Designing an antibody Fv against the Tuber borchii cyanovirin-N homolog

The surface covered on this target, the cyanovirin-N homolog from Tuber borchii, is mostly loops bordered by strands, with a mix of aromatic, polar and charged side chains. Every structure and every change in binding described here is computed, and none has been checked by measurement.

The target sequence: MSYADSSRNAVLTNGGRTLRAECRNADGNWVTSELDLDTCIGNPNGFLGWGMQNFSHSSEDIKLEEGGRKLTCRPKTVDGGFRERQGIDLNRIQNVNGRLVFQ

The starting binder: VH: EVQLVQSGAEVKKPGASVKVSCKASGYNIIKYAHHWVRQAPGQGLEWIGGIILGFGITFYRRKFQGRVTMTADTSTSTVYMELSSLRSEDTAVYYCARDYGNSRDFAYWGQGTLVTVSS VL: DVQVTQSPSSLSASVGDRVTITCRSSESLVTFDGHNLLSWYLHKPGKAPQLLIYEASNRASGVPDRFSGSGSGTDFTLTISSLQPEDFATYYCQQLYFGPFTFGQGTKVEIK

A model of the two together, with the target as the first chain:
């Protein structure tokens, strides 16, 4: 289950740290919502992980893929290099009555 | 030889703060993530948070946010964890650990620091 | 938080026995590129924890061959093929894919 099941026009803003989408609310109306992914995704050492912070501070080339269902990027490692492109399924982001939330 | 040596045991009253040190040798602390884990009496291991000096970031378990601060001093090769507003349930052995470098396993551990919070 | 649950909570075994401990995660621990982010540790009272297995199946440096890890996704197993007297300890799994990086509740292994 993903926000993408009930949302459209998902894009990344602010250099890739912010997810923006039009989310269908309980009344059936489409409302624009944003979520700062730096509040829920981190890069502890070259892999993306949920429930952490600030992944965008150490990642390059941040993209949405698969219709907004996956976030991909090139994350840094502590030794100063970049790992090959990594991804994370955005299955912990839900549309709750027109609002994007990390759950 | 990689080695993590922690500061000695502490006895604190509720409401106080404690700052535990973890002195590293045999490597450059900027290059690795360091984590803090505790074990209260009769309980399992509990991850508290971590610091990645090379990225300039910290990340804490939500239950500790607002009470924990993790810092480091590269000139002394020492990582610190400070826990404030202490409660009796914070009585535990506190461990620092270092990851292996390119994985998220906790390969090296300090000897542990007992912190006792008693009225 | 992602829960990891160990089974059994404790066991008694004789030297030479094969011991199996399981760890079940409430969420899949398989990354986008196929890594299972689960580790196993040995912990004795008064000592620091010791890494045994990382990424589900890789033995850490210096860990004897009798320790092996297996499993993927949500179900993982630590096996001690021939229990030795020094293997009396509490064993923990830890998931490292979802912050916070939660540990299992522990499995105490007692040796006669």
């Amino acid at each position: 289950m993903s926000y993408a099941d009930s949302s459209r026009n998902a894009v990344l803003t602010n250099g890739g740290r912010t997810l923006r989408a039009e989310c269908r609310n309980a009344d059936g109306n489409w409302v624009t919502s944003e979520l700062d992914l730096d509040t829920c995704i981190g890069n502890p050492n070259g892999f993306l992980g949920w429930g952490m912070q600030n992944f965008s501070h150490s990642s390059e080339d941040i993209k949405l893929e698969e219709g907004g269902r996956k976030l991909t990027c090139r994350p840094k490692t502590v030794d100063g290099g970049f790992r090959e492109r990594q991804g994370i399924d955005l299955n912990r982001i839900q549309n709750v009555n027109g609002r994007l939330v990390f759950q | 030889e990689v080695q993590l040596v922690q500061s000695g045991a502490e006895v604190k009253k509720p409401g106080a703060s404690v700052k535990v040190s973890c002195k590293a040798s045999g490597y450059n602390i900027i290059k690795y993530a360091h984590h803090w884990v505790r074990q209260a009496p009769g309980q399992g291991l509990e991850w508290i948070g971590g610091i990645i000096l090379g990225f300039g970031i910290t990340f804490y378990r939500r239950k500790f946010q607002g009470r924990v601060t993790m810092t480091a001093d590269t000139s002394t090769s020492t990582v610190y964890m400070e826990l404030s507003s202490l409660r009796s349930e914070d009585t535990a052995v506190y461990y620092c650990a270092r990851d292996y470098g390119n994985s998220r396993d906790f390969a090296y551990w300090g000897q542990g620091t007992l912190v006792t919070v008693s009225s | 938080d992602v829960q990891v649950t160990q089974s059994p909570s404790s066991l008694s075994a004789s030297v030479g026995d094969r011991v199996t401990i399981t760890c079940r995660s409430s969420e899949s621990l398989v990354t986008f590129d196929g890594h299972n982010l689960l580790s196993w540790y040995l912990h004795k009272p008064g000592k620091a924890p010791q890494l045994l297995i990382y990424e589900a199946s890789n033995r850490a440096s210096g860990v004897p061959d009798r320790f092996s890890g297996s499993g993927s996704g949500t179900d993982f197993t630590l096996t001690i093929s021939s229990l030795q007297p020094e293997d009396f300890a509490t064993y923990y799994c830890q998931q490292l894919y979802f912050g916070p990086f939660t540990f299992g509740q522990g499995t105490k292994v007692e040796i006669k």

Binder residues are labelled heavy or light, all others belong to the target, and numbering is sequential along each chain. Each variant is built on the best design so far, the template.

The starting binder has no reliable pose, so its contacts are unknown. If I introduce heavy F55T, heavy N102E and light F98R, does predicted binding go down?

Result: Yes, it drops, and the template stays. The variant also lacks a dependable pose, so contacts cannot say why.

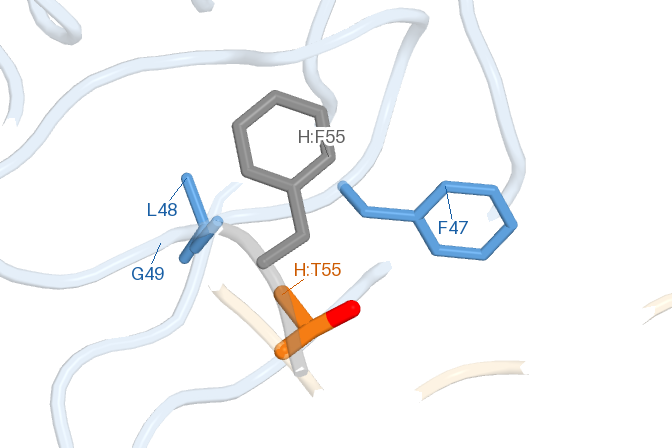
Heavy F55T near target F47, L48 and G49, with the old binder laid onto the new pose (old side chain gray, new orange, target residues blue). These views use one predicted model apiece and draw its polar contacts as dashes; the text goes by what most predictions agree on, which may be fewer bonds.

Do heavy F55Q and light F32N, each trading a ring for an amide, weaken the modelled interaction?

Result: Yes, they probably weaken it, and neither is kept. There is still no settled pose to interpret.

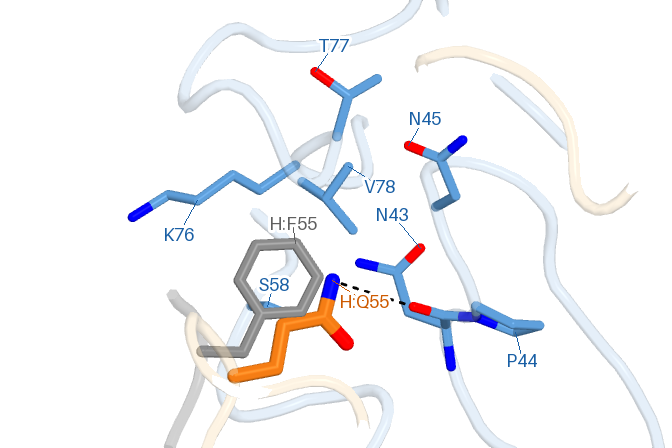
Heavy F55Q near target N43, S58, K76 and V78.

Would ordering heavy R104L, light F32W and light Y97F give me a better binder than I have now?

Result: Yes, a far better one by prediction, and it becomes the template. A clear pose emerges: heavy L104 rests against target P44 and F47, light W32 covers K70, T72, Q86 and G87, and light F97 grazes the loop around W50. Nonpolar packing on these patches plausibly anchors the binder, though no single swap can take the credit.

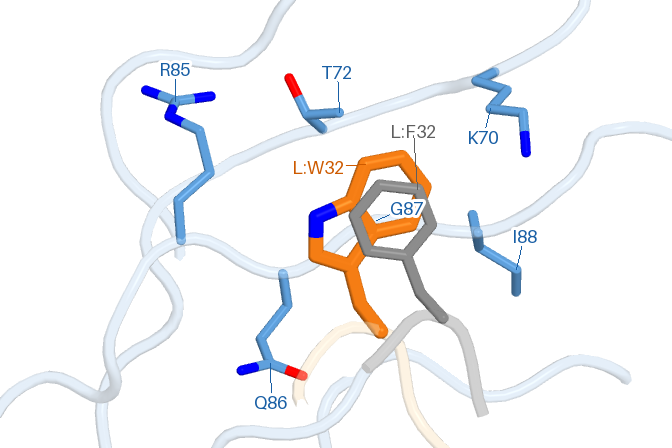
Light F32W with target K70, T72, Q86 and G87.

Heavy G101 in CDR-H3 and light G99 in CDR-L3 make backbone hydrogen bonds to target N45 and W50, respectively. Is heavy G101K with light G99A expected to keep, gain or lose binding?

Result: Likely to lose binding, so the template stands. Light A99 keeps its bond and adds packing on G51 and M52, but heavy K101 finds no stable partner. Heavy N102 picks up N45 and D79, while heavy S103 loses N45, light W32 loses K70 and light F101 loses P44. These losses may outweigh the gains.

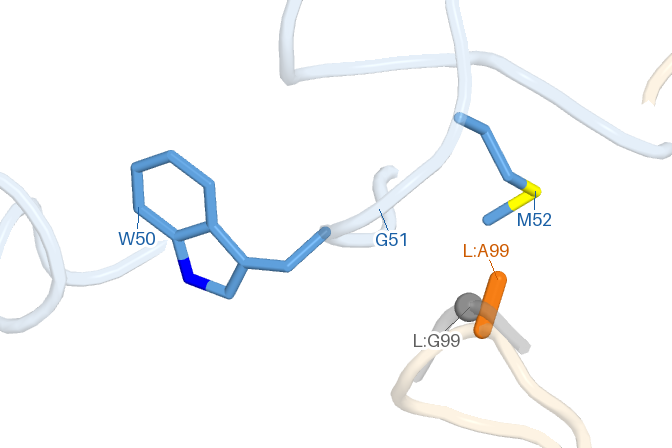
Light G99A with target W50, G51 and M52.

Heavy K31 in CDR-H1 brushes target V78 and D79, while heavy T58 has no lasting contact. How does heavy K31E with heavy T58Q stack up against the template?

Result: Probably behind it in predicted binding, so both are dropped. Neither new side chain gains a contact, and a glutamate near the acidic D79 may be unwelcome.

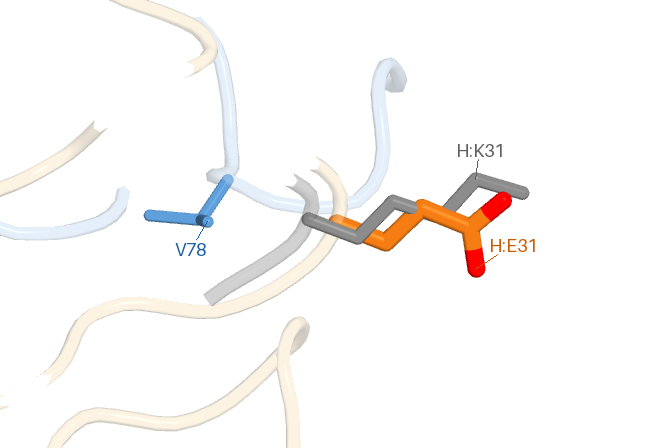
Heavy K31E with target V78.

Heavy F55 in CDR-H2 nestles among target N43, S58, K76, T77 and V78. Light D33 in CDR-L1 hydrogen-bonds to Q86, close to the like-charged E84. If I introduce heavy F55E and light D33N, does computed binding go down?

Result: Yes, it probably drops, and the template stays. Heavy E55 touches S58 and forms a salt bridge with K76, light N33 bonds to the backbone of R85 and G87, and light E27 loses its salt bridge to R92. The new polar contacts may not repay the ring's broad packing.

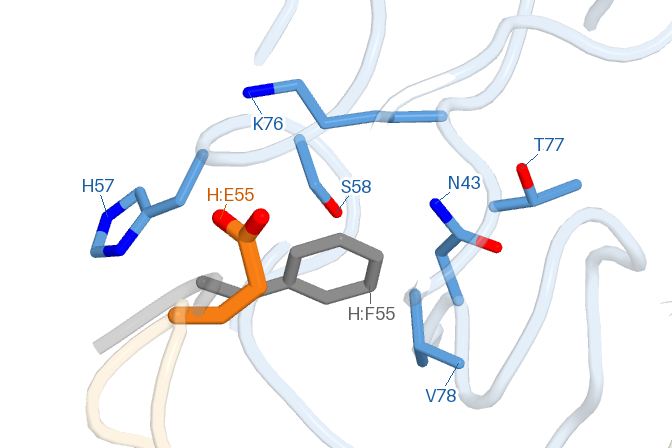
Heavy F55E with target N43, S58, K76 and V78.

Heavy D99 in CDR-H3 only skims target N45 and V78. Does heavy D99M, with heavy F55Q replacing that same ring, weaken the predicted interaction?

Result: Yes, it weakens, and both are discarded. Heavy M99 packs against N45, while heavy Q55 offers just a hydrogen bond to the T77 backbone. Despite new contacts elsewhere, the lost aromatic packing is again a likely cost.

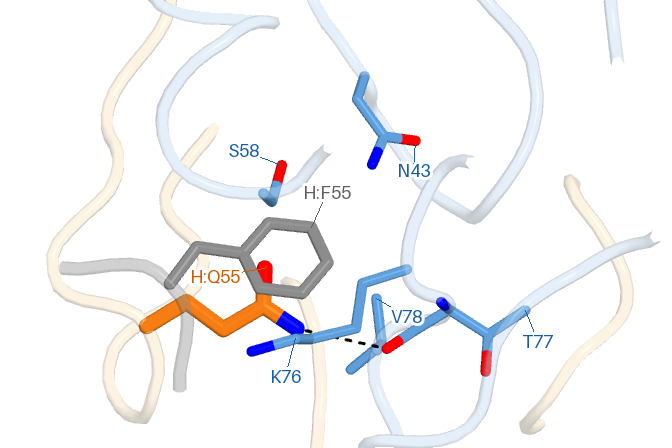
Heavy F55Q with target N43, S58, K76, T77 and V78.

Light H35 in CDR-L1 leans on target F47, and light G99 holds the W50 backbone. Would ordering light H35R with light G99A give me a better binder?

Result: No, a far worse one is predicted, and the template stands. No trustworthy pose remains. A long, charged arginine may suit F47 poorly, but there are no contacts to confirm it.

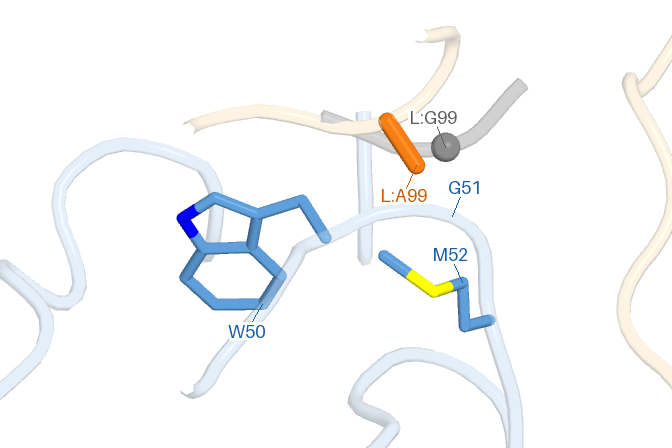
Light G99A near target W50, G51 and M52.

Heavy N102 in CDR-H3 lightly touches target N45, D79 and R83, and light T31 sits against F47. Is heavy N102Y with light T31V expected to keep, gain or lose binding?

Result: Likely to gain binding, and both swaps enter the template. The heavy Y102 backbone bonds to R83, light V31 stays on F47, and light F97 reaches I88. Valine replaces threonine's hydroxyl with a methyl, which may better suit an aromatic neighbor.

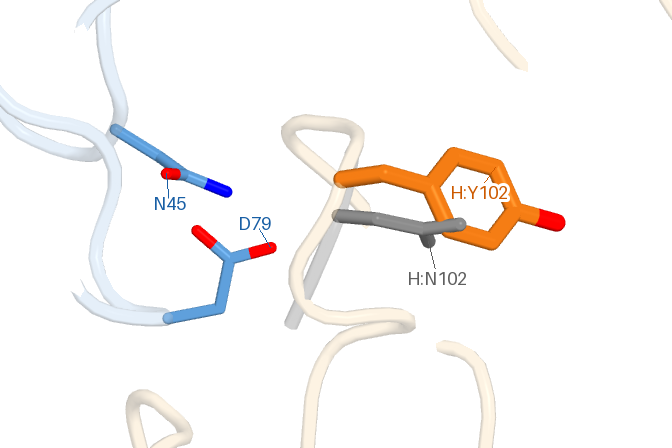
Heavy N102Y with target N45 and D79.

In this template, heavy D99 and the heavy G101 backbone both hydrogen-bond to target N45. How does heavy D99Q with heavy G101K stack up?

Result: Ahead in modelled binding, and both are carried forward. Heavy Q99 merely grazes P44 and N45, but heavy K101 keeps the backbone bond and lies against D79, which heavy K31 and heavy Y102 now hydrogen-bond. A more positive loop plausibly suits D79. The same lysine was in an earlier losing pair, so its value seems to depend on its company.

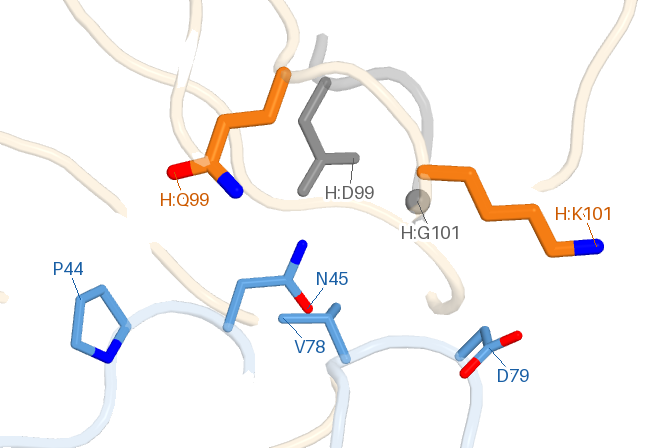
Heavy G101K and heavy D99Q with target P44, N45, V78 and D79.

Heavy Q99 thus borders target N45, heavy Y102 holds D79 and R83, and light H35 meets F47. If I introduce heavy Q99G, heavy Y102S and light H35Y, does predicted binding go down?

Result: Yes, it drops sharply, and none is kept. Light Y35 still meets F47, but heavy G99 loses touch, heavy S102 retains only the backbone bond to R83, and light D33 releases Q86. Shrinking the CDR-H3 side chains probably costs more than a new salt bridge from heavy K101 to D79 returns.

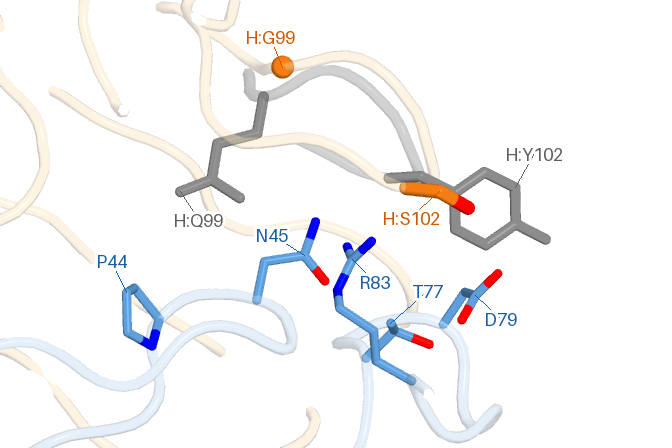
Heavy Y102S and heavy Q99G with target P44, N45, D79 and R83.

In CDR-L3, light G99 bonds to target W50, and light F101 covers P44 and M52. Do light G99A and light F101W weaken the computed interaction?

Result: No, it tightens, and this becomes the template. Light A99 keeps the bond and adds G51 and M52, light W101 covers P44 and M52, and light F97 settles against W50. The alanine appeared in losing pairs before, so the larger ring, alone or together with it, may fill this patch better.

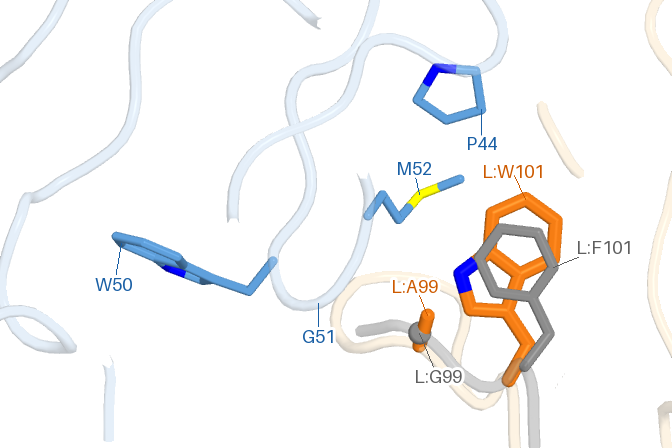
Light G99A and light F101W with target P44, W50, G51 and M52.

Heavy Y102 engages target D79 and R83, whereas light A56 in CDR-L2 has no regular partner. Would ordering heavy Y102D with light A56G give me a better binder?

Result: No, a worse one is expected, and the template stays. Light G56 remains out of contact. Heavy D102 keeps the backbone bond to R83 but puts a negative charge beside D79, which heavy K31 releases. Repulsion and the missing ring are plausible causes.

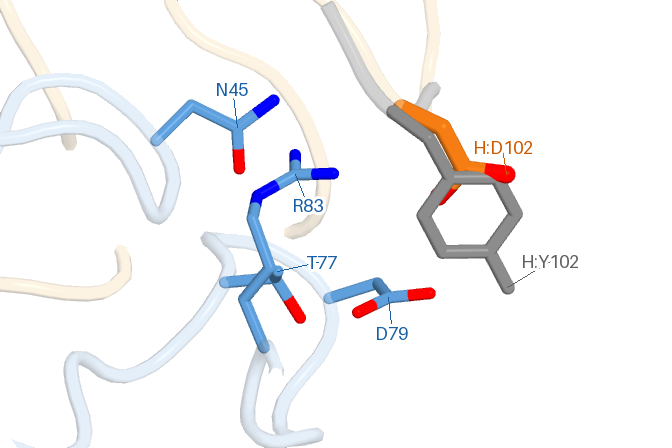
Heavy Y102D with target N45, T77, D79 and R83.

Heavy A33 just reaches target V78, and light D33 bonds to Q86 near E84. Is heavy A33V with light D33F expected to keep, gain or lose binding?

Result: Likely to keep it, and the template is unchanged. Heavy V33 contacts N45 and light F33 contacts E84, but hydrogen bonds to Q86, D79 and N45 are lost. Gains and losses seem to cancel.

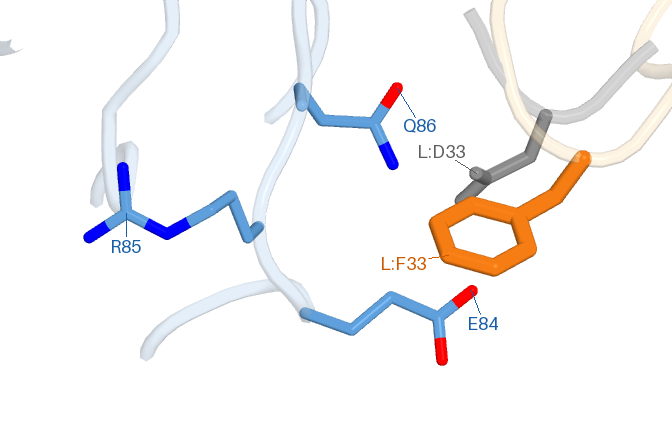
Light D33F with target E84, R85 and Q86.

The best design carries heavy D99Q, G101K, N102Y and R104L, with light T31V, F32W, Y97F, G99A and F101W. It is predicted to bind far better than the start, in a well-defined pose.

Its sequence: VH: EVQLVQSGAEVKKPGASVKVSCKASGYNIIKYAHHWVRQAPGQGLEWIGGIILGFGITFYRRKFQGRVTMTADTSTSTVYMELSSLRSEDTAVYYCARQYKYSLDFAYWGQGTLVTVSS VL: DVQVTQSPSSLSASVGDRVTITCRSSESLVVWDGHNLLSWYLHKPGKAPQLLIYEASNRASGVPDRFSGSGSGTDFTLTISSLQPEDFATYYCQQLFFAPWTFGQGTKVEIK

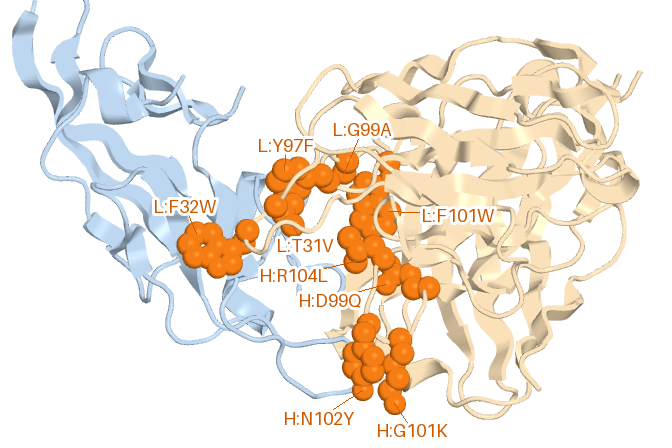
The final complex, target pale blue and binder pale orange, with side chains that differ from the start as orange spheres.

What, then, does this target want? The predictions favor nonpolar side chains around its P44, F47 and M52: leucine at heavy 104, valine at light 31, and alanine at light 99 paired with tryptophan at light 101. They favor aromatic rings at heavy 55 beside K76 and V78, at light 32 over the strands, and at light 97 against W50. Near D79 they prefer tyrosine at heavy 102 and lysines at heavy 31 and 101, the latter accompanied by heavy Q99, with backbone bonds to N45 and W50 preserved.

They disfavor acids near D79, polar replacements for heavy F55, smaller side chains at heavy 102 and, more tentatively, replacing light H35. Because the swaps always come in groups, each preference is an inference from combinations.